User: How does this starting nanobody sit on its target, a NadR/Ttd14 AAA domain-containing protein from an Acidiferrobacteraceae bacterium?

Target: MSPQHSNAQDLEPKKRIVLTGSECTGKTRLVQALAEHFGCPCSQEAARAYLDKKGAPLNRQDIEPIARQQIALEDTAASQPGSLVIHDTDLLSTMIYAQHYYHYCPDWIIETAQSRARGLYLLCDSDLPWIPDGLQRDQGLHHQRSQIQALFVTVLRKTGQHWLTIGGLGQVRTLSAIATIENFLDSAISTHSNIDSQSRDN

Starting design: EVQLQASGGGLVQPGGSLRLSCAASGISIRISFTSWYRQAPGKQREVVATITGKGRTGYQDSVEGRFTISRDMAKNTVYLQMNSLKPEDTAVYFCNAVDLKYGMPQYWGQGTQVTVSS

The predicted pose of the binder on its target:
Amino acid sequence: MSPQHSNAQDLEPKKRIVLTGSECTGKTRLVQALAEHFGCPCSQEAARAYLDKKGAPLNRQDIEPIARQQIALEDTAASQPGSLVIHDTDLLSTMIYAQHYYHYCPDWIIETAQSRARGLYLLCDSDLPWIPDGLQRDQGLHHQRSQIQALFVTVLRKTGQHWLTIGGLGQVRTLSAIATIENFLDSAISTHSNIDSQSRDN
Amino acid sequence: EVQLQASGGGLVQPGGSLRLSCAASGISIRISFTSWYRQAPGKQREVVATITGKGRTGYQDSVEGRFTISRDMAKNTVYLQMNSLKPEDTAVYFCNAVDLKYGMPQYWGQGTQVTVSS
């Protein structure tokens, strides 16, 4: 496209959808299915690729490289043409997991995650099958996932983000997410003049 | 030890103004979410206003345009300027902070009473 017309595309910010929350089965496949349905670019989660390349458990020193890779993946997807982008997580997730696992997060990640956060957040519920063998340990695992989910809710509320929980599995979850995104896109069009009052914690 | 010291409440007539202060120690408001909540008699505590470490603000619908949350980084203090007060604003007001640096614990200040009546 010619440089003379790039300013028209910059008058309205690209719509942004983020799938996030505690770990859930098939989130990556869901992001890809949504991007295909809406015909838009998407980004992948940086932490998985980083872990695979490292080949060892993550530690506190991995927070910053993962955050930089997450930013790069988000920016690459957002730079592509179109009016919508869908992210498999964003920098808020990096901050939240750092807090949960290490009780620490570098200042620049805290600041950058907040400044980048916008759009619609779809929180996936965790799904973990019950294992009879680990009854007591399974109850502890559900408690940990509740703690992580509470951190996501706190952050999304306090930063004034639009967010909704998406439940279910497979096709049901995909259809639910599509409907939710369509309602968000329709509401943003019909209530565009009211958007600047949506930074409230409610 | 983290402490949030709220002050500035009082009795005021409808249409009047009050300014609440929340002085924080042991926690940095620059890298925290800080908020004002209120609780009217017989009601649940509700968020009134929030300010992020980046200075982004949010307000409950019923107070938007009348209340302003702000901060003074040098004094590590958060304020709530309350204008055009109405009887339904009568409540105990609490400040709250979420520490974004060290694991996201929440801290609460003691309440300060705001009463709006003629």
């Amino acid at each position: 496209m010619s440089p003379q017309h790039s300013n028209a595309q910059d008058l309205e910010p690209k719509k942004r959808i983020v799938l996030t929350g505690s770990e859930c089965t098939g989130k990556t496949r869901l992001v890809q299915a949504l991007a295909e349905h809406f015909g838009c670019p998407c980004s992948q989660e940086a932490a998985r690729a980083y872990l695979d390349k490292k080949g060892a458990p993550l530690n506190r020193q991995d927070i910053e490289p993962i955050a930089r890779q997450q930013i790069a993946l988000e920016d690459t997807a957002a730079s592509q043409p179109g009016s919508l982008v869908i992210h498999d997580t964003d920098l808020l997730s990096t901050m939240i997991y750092a807090q949960h696992y290490y009780h620490y997060c570098p200042d620049w990640i805290i600041e950058t995650a907040q400044s980048r956060a916008r759009g619609l957040y779809l929180l996936c519920d965790s799904d973990l099958p019950w294992i009879p063998d680990g009854l007591q340990r399974d109850q502890g695992l559900h408690h940990q996932r509740s703690q992580i989910q509470a951190l996501f809710v706190t952050v999304l509320r306090k930063t004034g983000q639009h967010w909704l929980t998406i439940g279910g599995l497979g096709q049901v979850r995909t259809l639910s997410a599509i409907a939710t995104i369509e309602n968000f896109l329709d509401s943003a069009i019909s209530t565009h003049s009211n958007i600047d009052s949506q930074s409230r914690d409610n | 030890e983290v402490q949030l010291q709220a002050s500035g409440g009082g009795l005021v007539q409808p249409g009047g103004s009050l300014r609440l202060s929340c002085a924080a120690s042991g926690i940095s408001i620059r890298i925290s979410f800080t908020s004002w909540y209120r609780q009217a008699p017989g009601k649940q505590r509700e968020v009134v206003a929030t300010i992020t470490g980046k200075g982004r603000t949010g307000y409950q619908d019923s107070v938007e345009g009348r209340f302003t949350i702000s901060r003074d980084m040098a004094k590590n203090t958060v304020y709530l300027q309350m204008n055009s007060l109405k009887p339904e604003d009568t409540a105990v007001y609490f400040c709250n902070a979420v520490d974004l640096k060290y694991g996201m614990p929440q801290y609460w200040g003691q309440g300060t009473q705001v009463t709006v009546s003629s």

Reply: None of these binders has been made or assayed, so all structures and binding effects are predictions. Binder S35, Y37 and N96 hydrogen-bond to target K158, with binder F33 and T50 packed against it. Binder R30 and K101 form salt bridges with target E111 and D107, respectively. CDR3 also makes backbone hydrogen bonds to target Q99 and C105.

User: What does V98I do?

Reply: V98I is computed to be strongly favorable and becomes the template, the design that further substitutions build on. Either side chain at this CDR3 position only grazes target T154 and K158, so local contacts don't explain the gain. Elsewhere, binder R30 gains a salt bridge with target D107 and binder I31 meets target I110, suggesting that the extra bulk reseats CDR1.

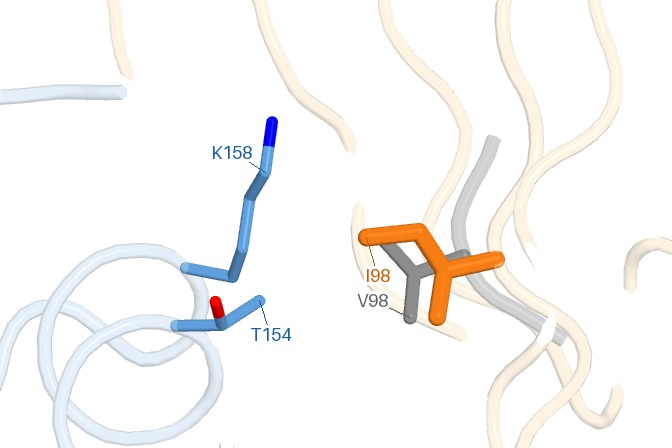
Binder V98I beside target T154 and K158, with the old side chain gray, the new one orange and target residues blue. Each close-up shows one of several predicted models, with close polar atoms joined by dashes; a bond that most other predictions lack is treated as absent in the text.

User: And I31Y with Y59R?

Reply: The predicted effect is strongly negative. In CDR1, Y31 adds hydrogen bonds to target D107 and E111, but binder R30 loses its bridge to D107, and binder K54 and M104 lose contact with target Q114 and T154, respectively. CDR2 position 59 has no stable contact either way. This mutant cannot separate the two substitutions.

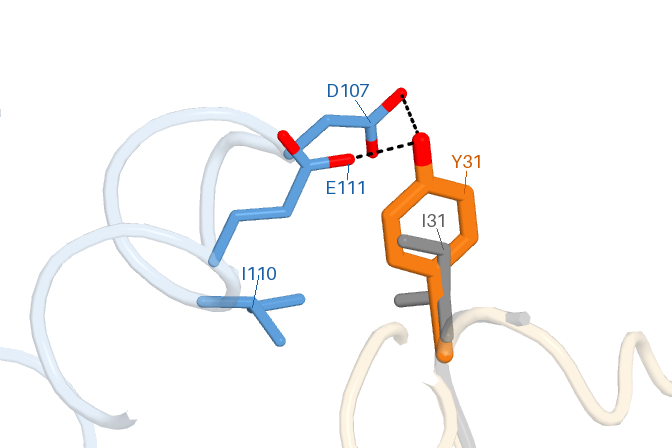
Binder I31Y with target D107, I110 and E111.

User: What about Y102R?

Reply: Y102R is computed to be highly unfavorable. The CDR3 tyrosine rests against target Y104, whereas arginine only brushes target Q99 and H103. Losing the aromatic packing is the likely cost.

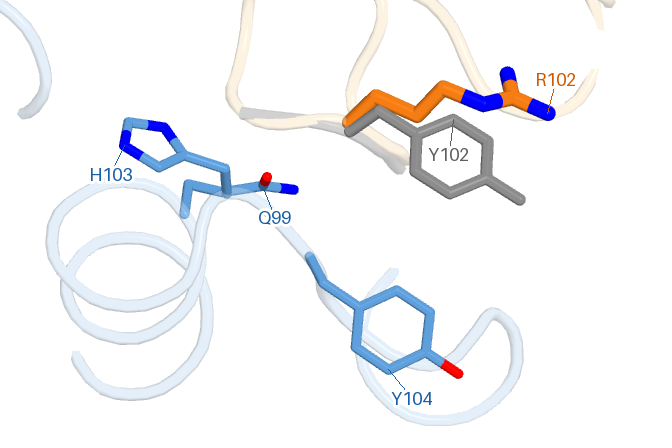
Binder Y102R with target Q99, H103 and Y104.

User: How do S35H and R56I fare together?

Reply: Their predicted effect is sharply negative, and the mutant cannot be placed reliably. In the template, S35 in CDR1 hydrogen-bonds to target K158, and R56 in CDR2 to the backbone of target T159 and G160. Histidine may crowd the lysine, and isoleucine's side chain cannot hydrogen-bond; either could be responsible.

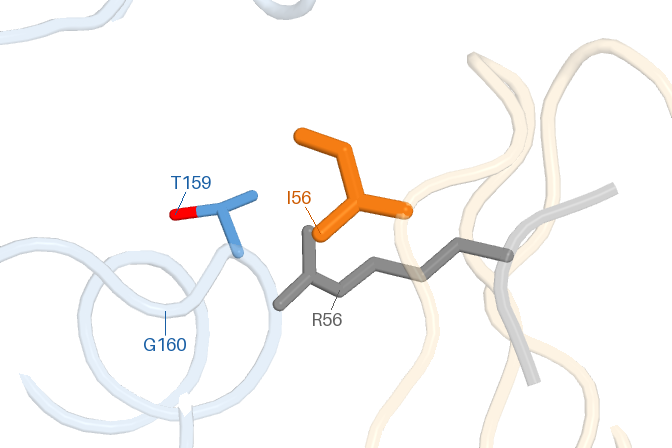
Binder R56I with target T159 and G160.

User: And I31Y alone?

Reply: Alone, it is computed to be strongly unfavorable. The ring trades contact with target I110 for E111, while target D107 loses its bridge to binder R30 and its packing with binder K101. Tyrosine seems to fit poorly among these neighbors, even without Y59R.

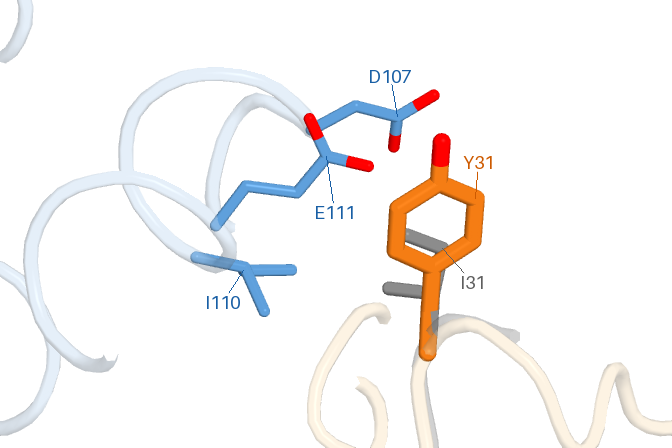
Binder I31Y near target D107, I110 and E111.

User: What happens with R56S, L100Q and G103R?

Reply: A large negative effect is predicted, with no dependable binding arrangement. Serine probably cannot reach the target backbone that R56 holds, glutamine puts a polar group where leucine meets target I110, and arginine adds bulk where the CDR3 backbone bonds to target Q99 and H103. Their individual shares are unknown.

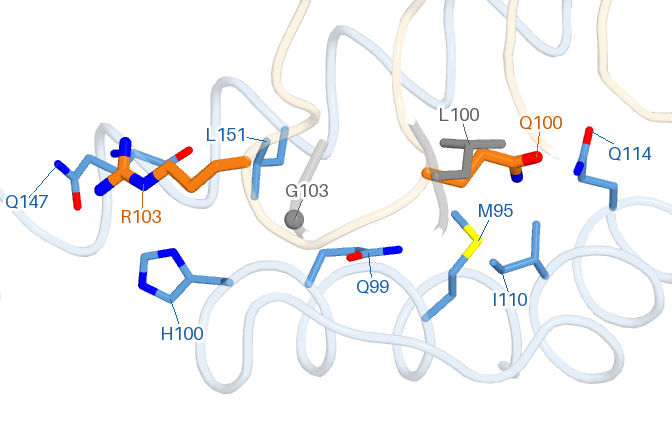
Binder G103R and L100Q, laid onto the template's pose, with target residues including Q99, I110 and L151.

User: What about R30V?

Reply: R30V is computed to be very unfavorable, leaving the pose uncertain. The CDR1 arginine pairs with both D107 and E111 on the target. Short, neutral valine can replace neither bridge, which suggests that this charge helps anchor the binder.

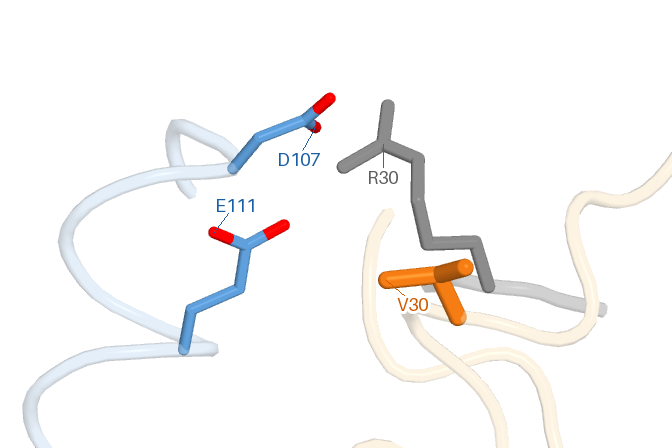
Binder R30V with target D107 and E111.

User: And I31Y combined with K54V?

Reply: The predicted effect is positive, and this mutant becomes the template. Y31 lies against target D107, I110 and E111, hydrogen-bonding to E111. In CDR2, V54 keeps the lysine's contact with target Q114 and adds E111. Binder K101 shifts its packing from target D107 to I110, though binder R30 loses target D107 and binder M104 loses target T154. Since I31Y alone is a setback, K54V makes the difference here, perhaps by leaving room for the ring. Its effect without Y31 is unknown.

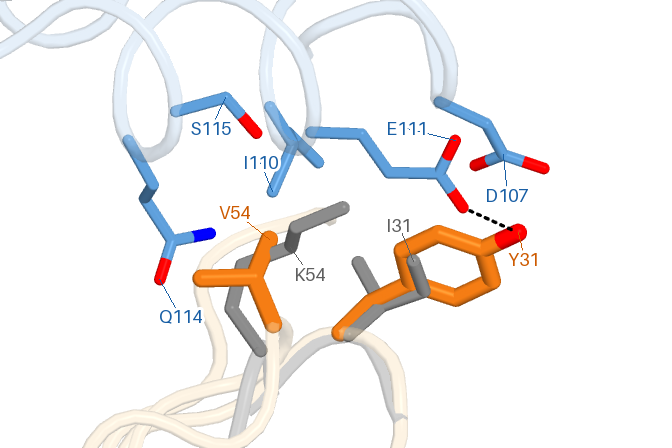
Binder I31Y and K54V with target D107, I110, E111, Q114 and S115.

User: What do G53A and G103S do?

Reply: The pair is computed to be unfavorable. In CDR2, A53 makes a backbone hydrogen bond to target Q114, and in CDR3, S103 adds a hydrogen bond to target H103. Binder R56 also gains one, while binder K101 leaves target I110. The contacts don't readily explain the decline; these loops may need glycine's backbone freedom.

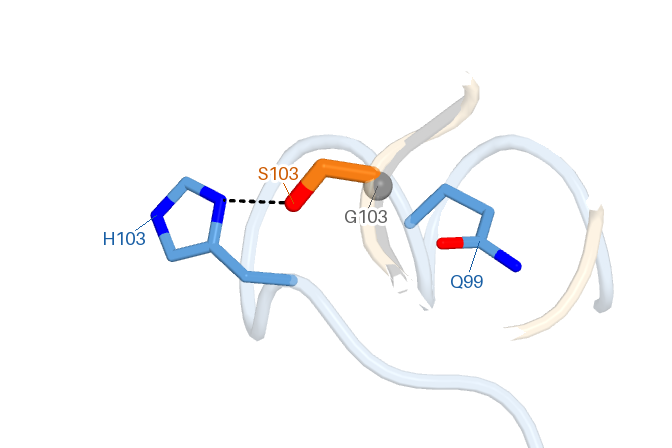
Binder G103S with target Q99 and H103.

User: How about Y31A with F33V?

Reply: Here the predicted effect is strongly negative. Both CDR1 rings disappear: A31 only skims target I110, and V33 keeps target K158 but loses V155 and T159. Target K158 also gains a hydrogen bond from binder N96 and loses binder T50. The small side chains probably leave both helices poorly covered.

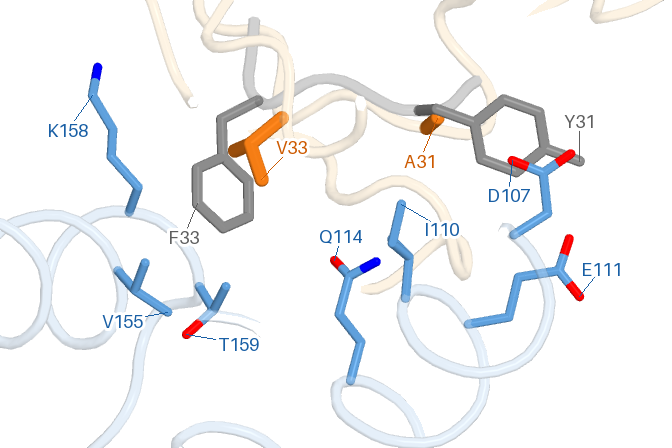
Binder F33V and Y31A with target residues including I110, E111, V155 and K158.

User: And R30T, F33M and L100A?

Reply: Together they are computed to be highly unfavorable, and no trustworthy pose emerges. They remove the charge facing target E111, the ring against target V155, K158 and T159, and the leucine against target I110. Any of these losses could matter.

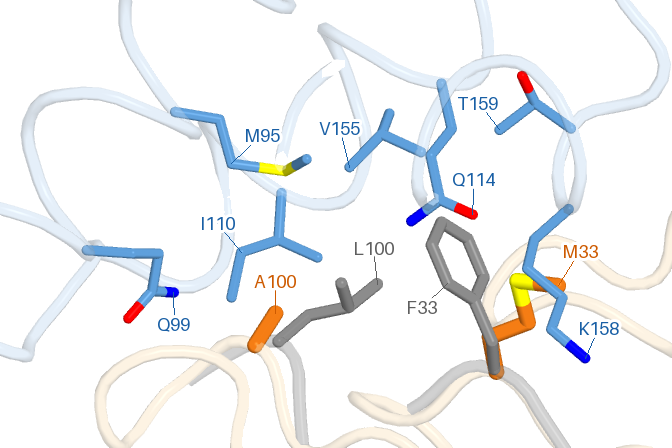
Binder F33M and L100A, overlaid on the template's pose, with target residues including I110, V155 and K158.

User: What about R30K, G58K and Y59R?

Reply: Their predicted effect is positive, so all three enter the template. K30 preserves the salt bridge to target E111. In CDR2, K58 now lies against target S199, which R59 just grazes, and binder R56 gains packing and a backbone hydrogen bond with target S115. Broader CDR2 contact may explain the gain, but no single substitution can be credited.

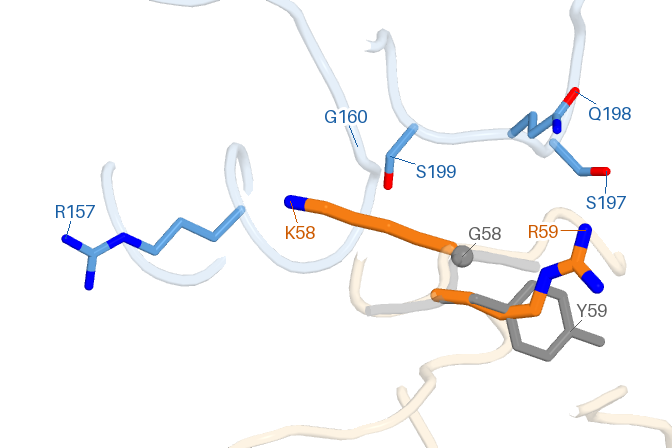
Binder G58K and Y59R with target R157, G160, S197, Q198 and S199.

User: How does F33L with Y102R compare?

Reply: That mutant is computed to be strongly unfavorable. L33 misses target V155, and R102 again gives up target Y104. Binder K101 also loses its backbone bond to target C105. New hydrogen bonds to target Q99 and K158 apparently don't compensate.

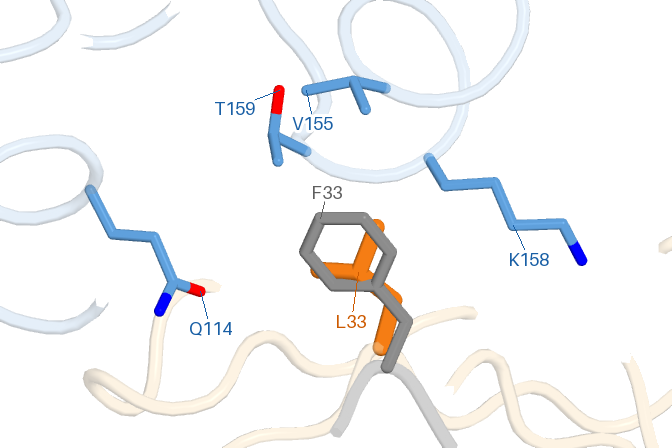
Binder F33L with target Q114, V155, K158 and T159.

User: And G53Q?

Reply: For G53Q, the predicted effect is very negative, with the binder's placement unresolved. The glycine's backbone hydrogen-bonds to target Q114 in this template, and such a close approach may leave no room for glutamine.

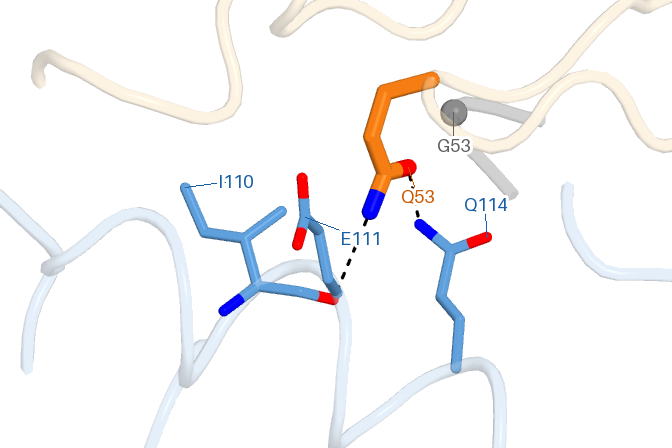
Binder G53Q with target I110, E111 and Q114.

User: What do K101E and Y102N do?

Reply: They are computed to be unfavorable. E101 still touches target D107 and I110, but puts a negative charge beside D107 in place of a salt bridge, and the backbone bond to target C105 goes. Neither new residue packs against target Y104. Repulsion and lost packing plausibly both contribute.

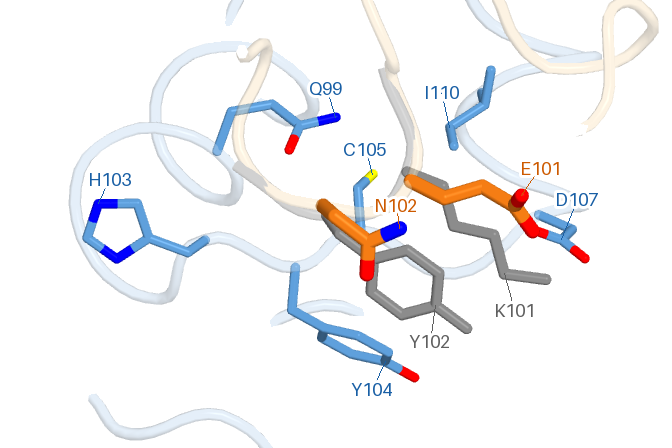
Binder K101E and Y102N with target residues including Y104, C105, D107 and I110.

User: What about K101A?

Reply: Its predicted effect is strongly negative. Alanine keeps the backbone bond to target C105 but loses the salt bridge to D107 and the packing against target Y104, D107 and I110. Lysine's charge and long hydrocarbon stem both appear useful.

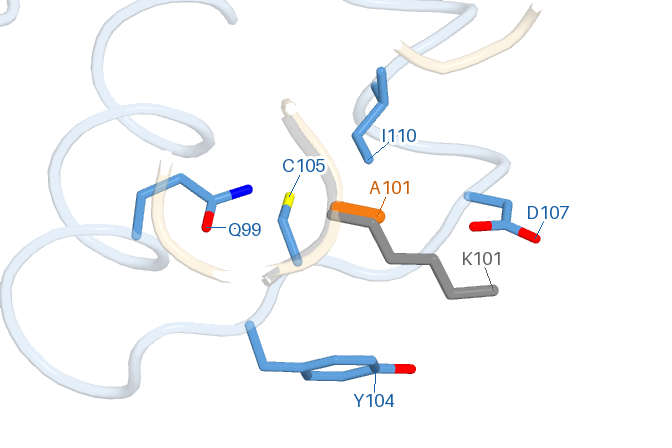
Binder K101A with target Q99, Y104, C105, D107 and I110.

User: And F33I, T57A and L100F?

Reply: This combination is computed to be very unfavorable. F100 reaches more of the target, adding M95, Q114, V155 and T159, but I33 loses V155, and binder T50 and R56 stop packing against target K158 and S115, respectively. CDR2 position 57 stays marginal. The larger CDR3 ring may displace its neighbors, though the cause isn't isolated.

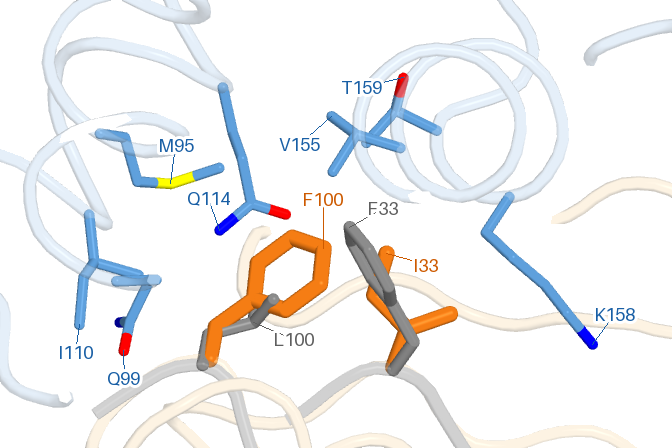
Binder L100F and F33I with target residues including M95, I110, V155 and K158.

User: Which design comes out best, and what does this target want?

Reply: The best carries R30K, I31Y, K54V, G58K, Y59R and V98I. It is computed to be far more favorable than the start, with a confidently modelled interface.

Final design: EVQLQASGGGLVQPGGSLRLSCAASGISIKYSFTSWYRQAPGKQREVVATITGVGRTKRQDSVEGRFTISRDMAKNTVYLQMNSLKPEDTAVYFCNAIDLKYGMPQYWGQGTQVTVSS

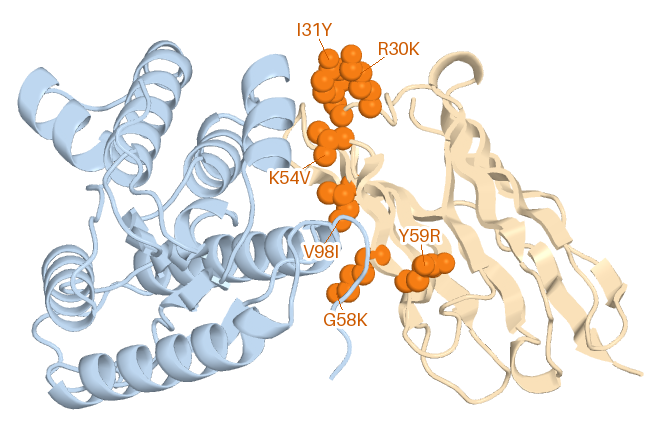
The final complex, with the target pale blue, the binder pale orange and side chains that differ from the start as orange spheres.

The predictions favor positive side chains at binder positions 30 and 101, facing target E111 and D107, and aromatic rings at binder 33 and 102, against target V155 and Y104. They favor retaining binder S35 and Y37 as hydrogen-bond partners for target K158, binder R56 against the target backbone, and binder L100 against target I110, although these are never varied alone. On the binder, isoleucine is preferred to valine at 98, Y31 is favored only alongside V54, and K58 and R59 are supported only as a group with K30.

They argue against removing or reversing the anchoring charges, replacing the rings with nonaromatic side chains, and enlarging binder G53 or G103, where the backbone itself meets the target.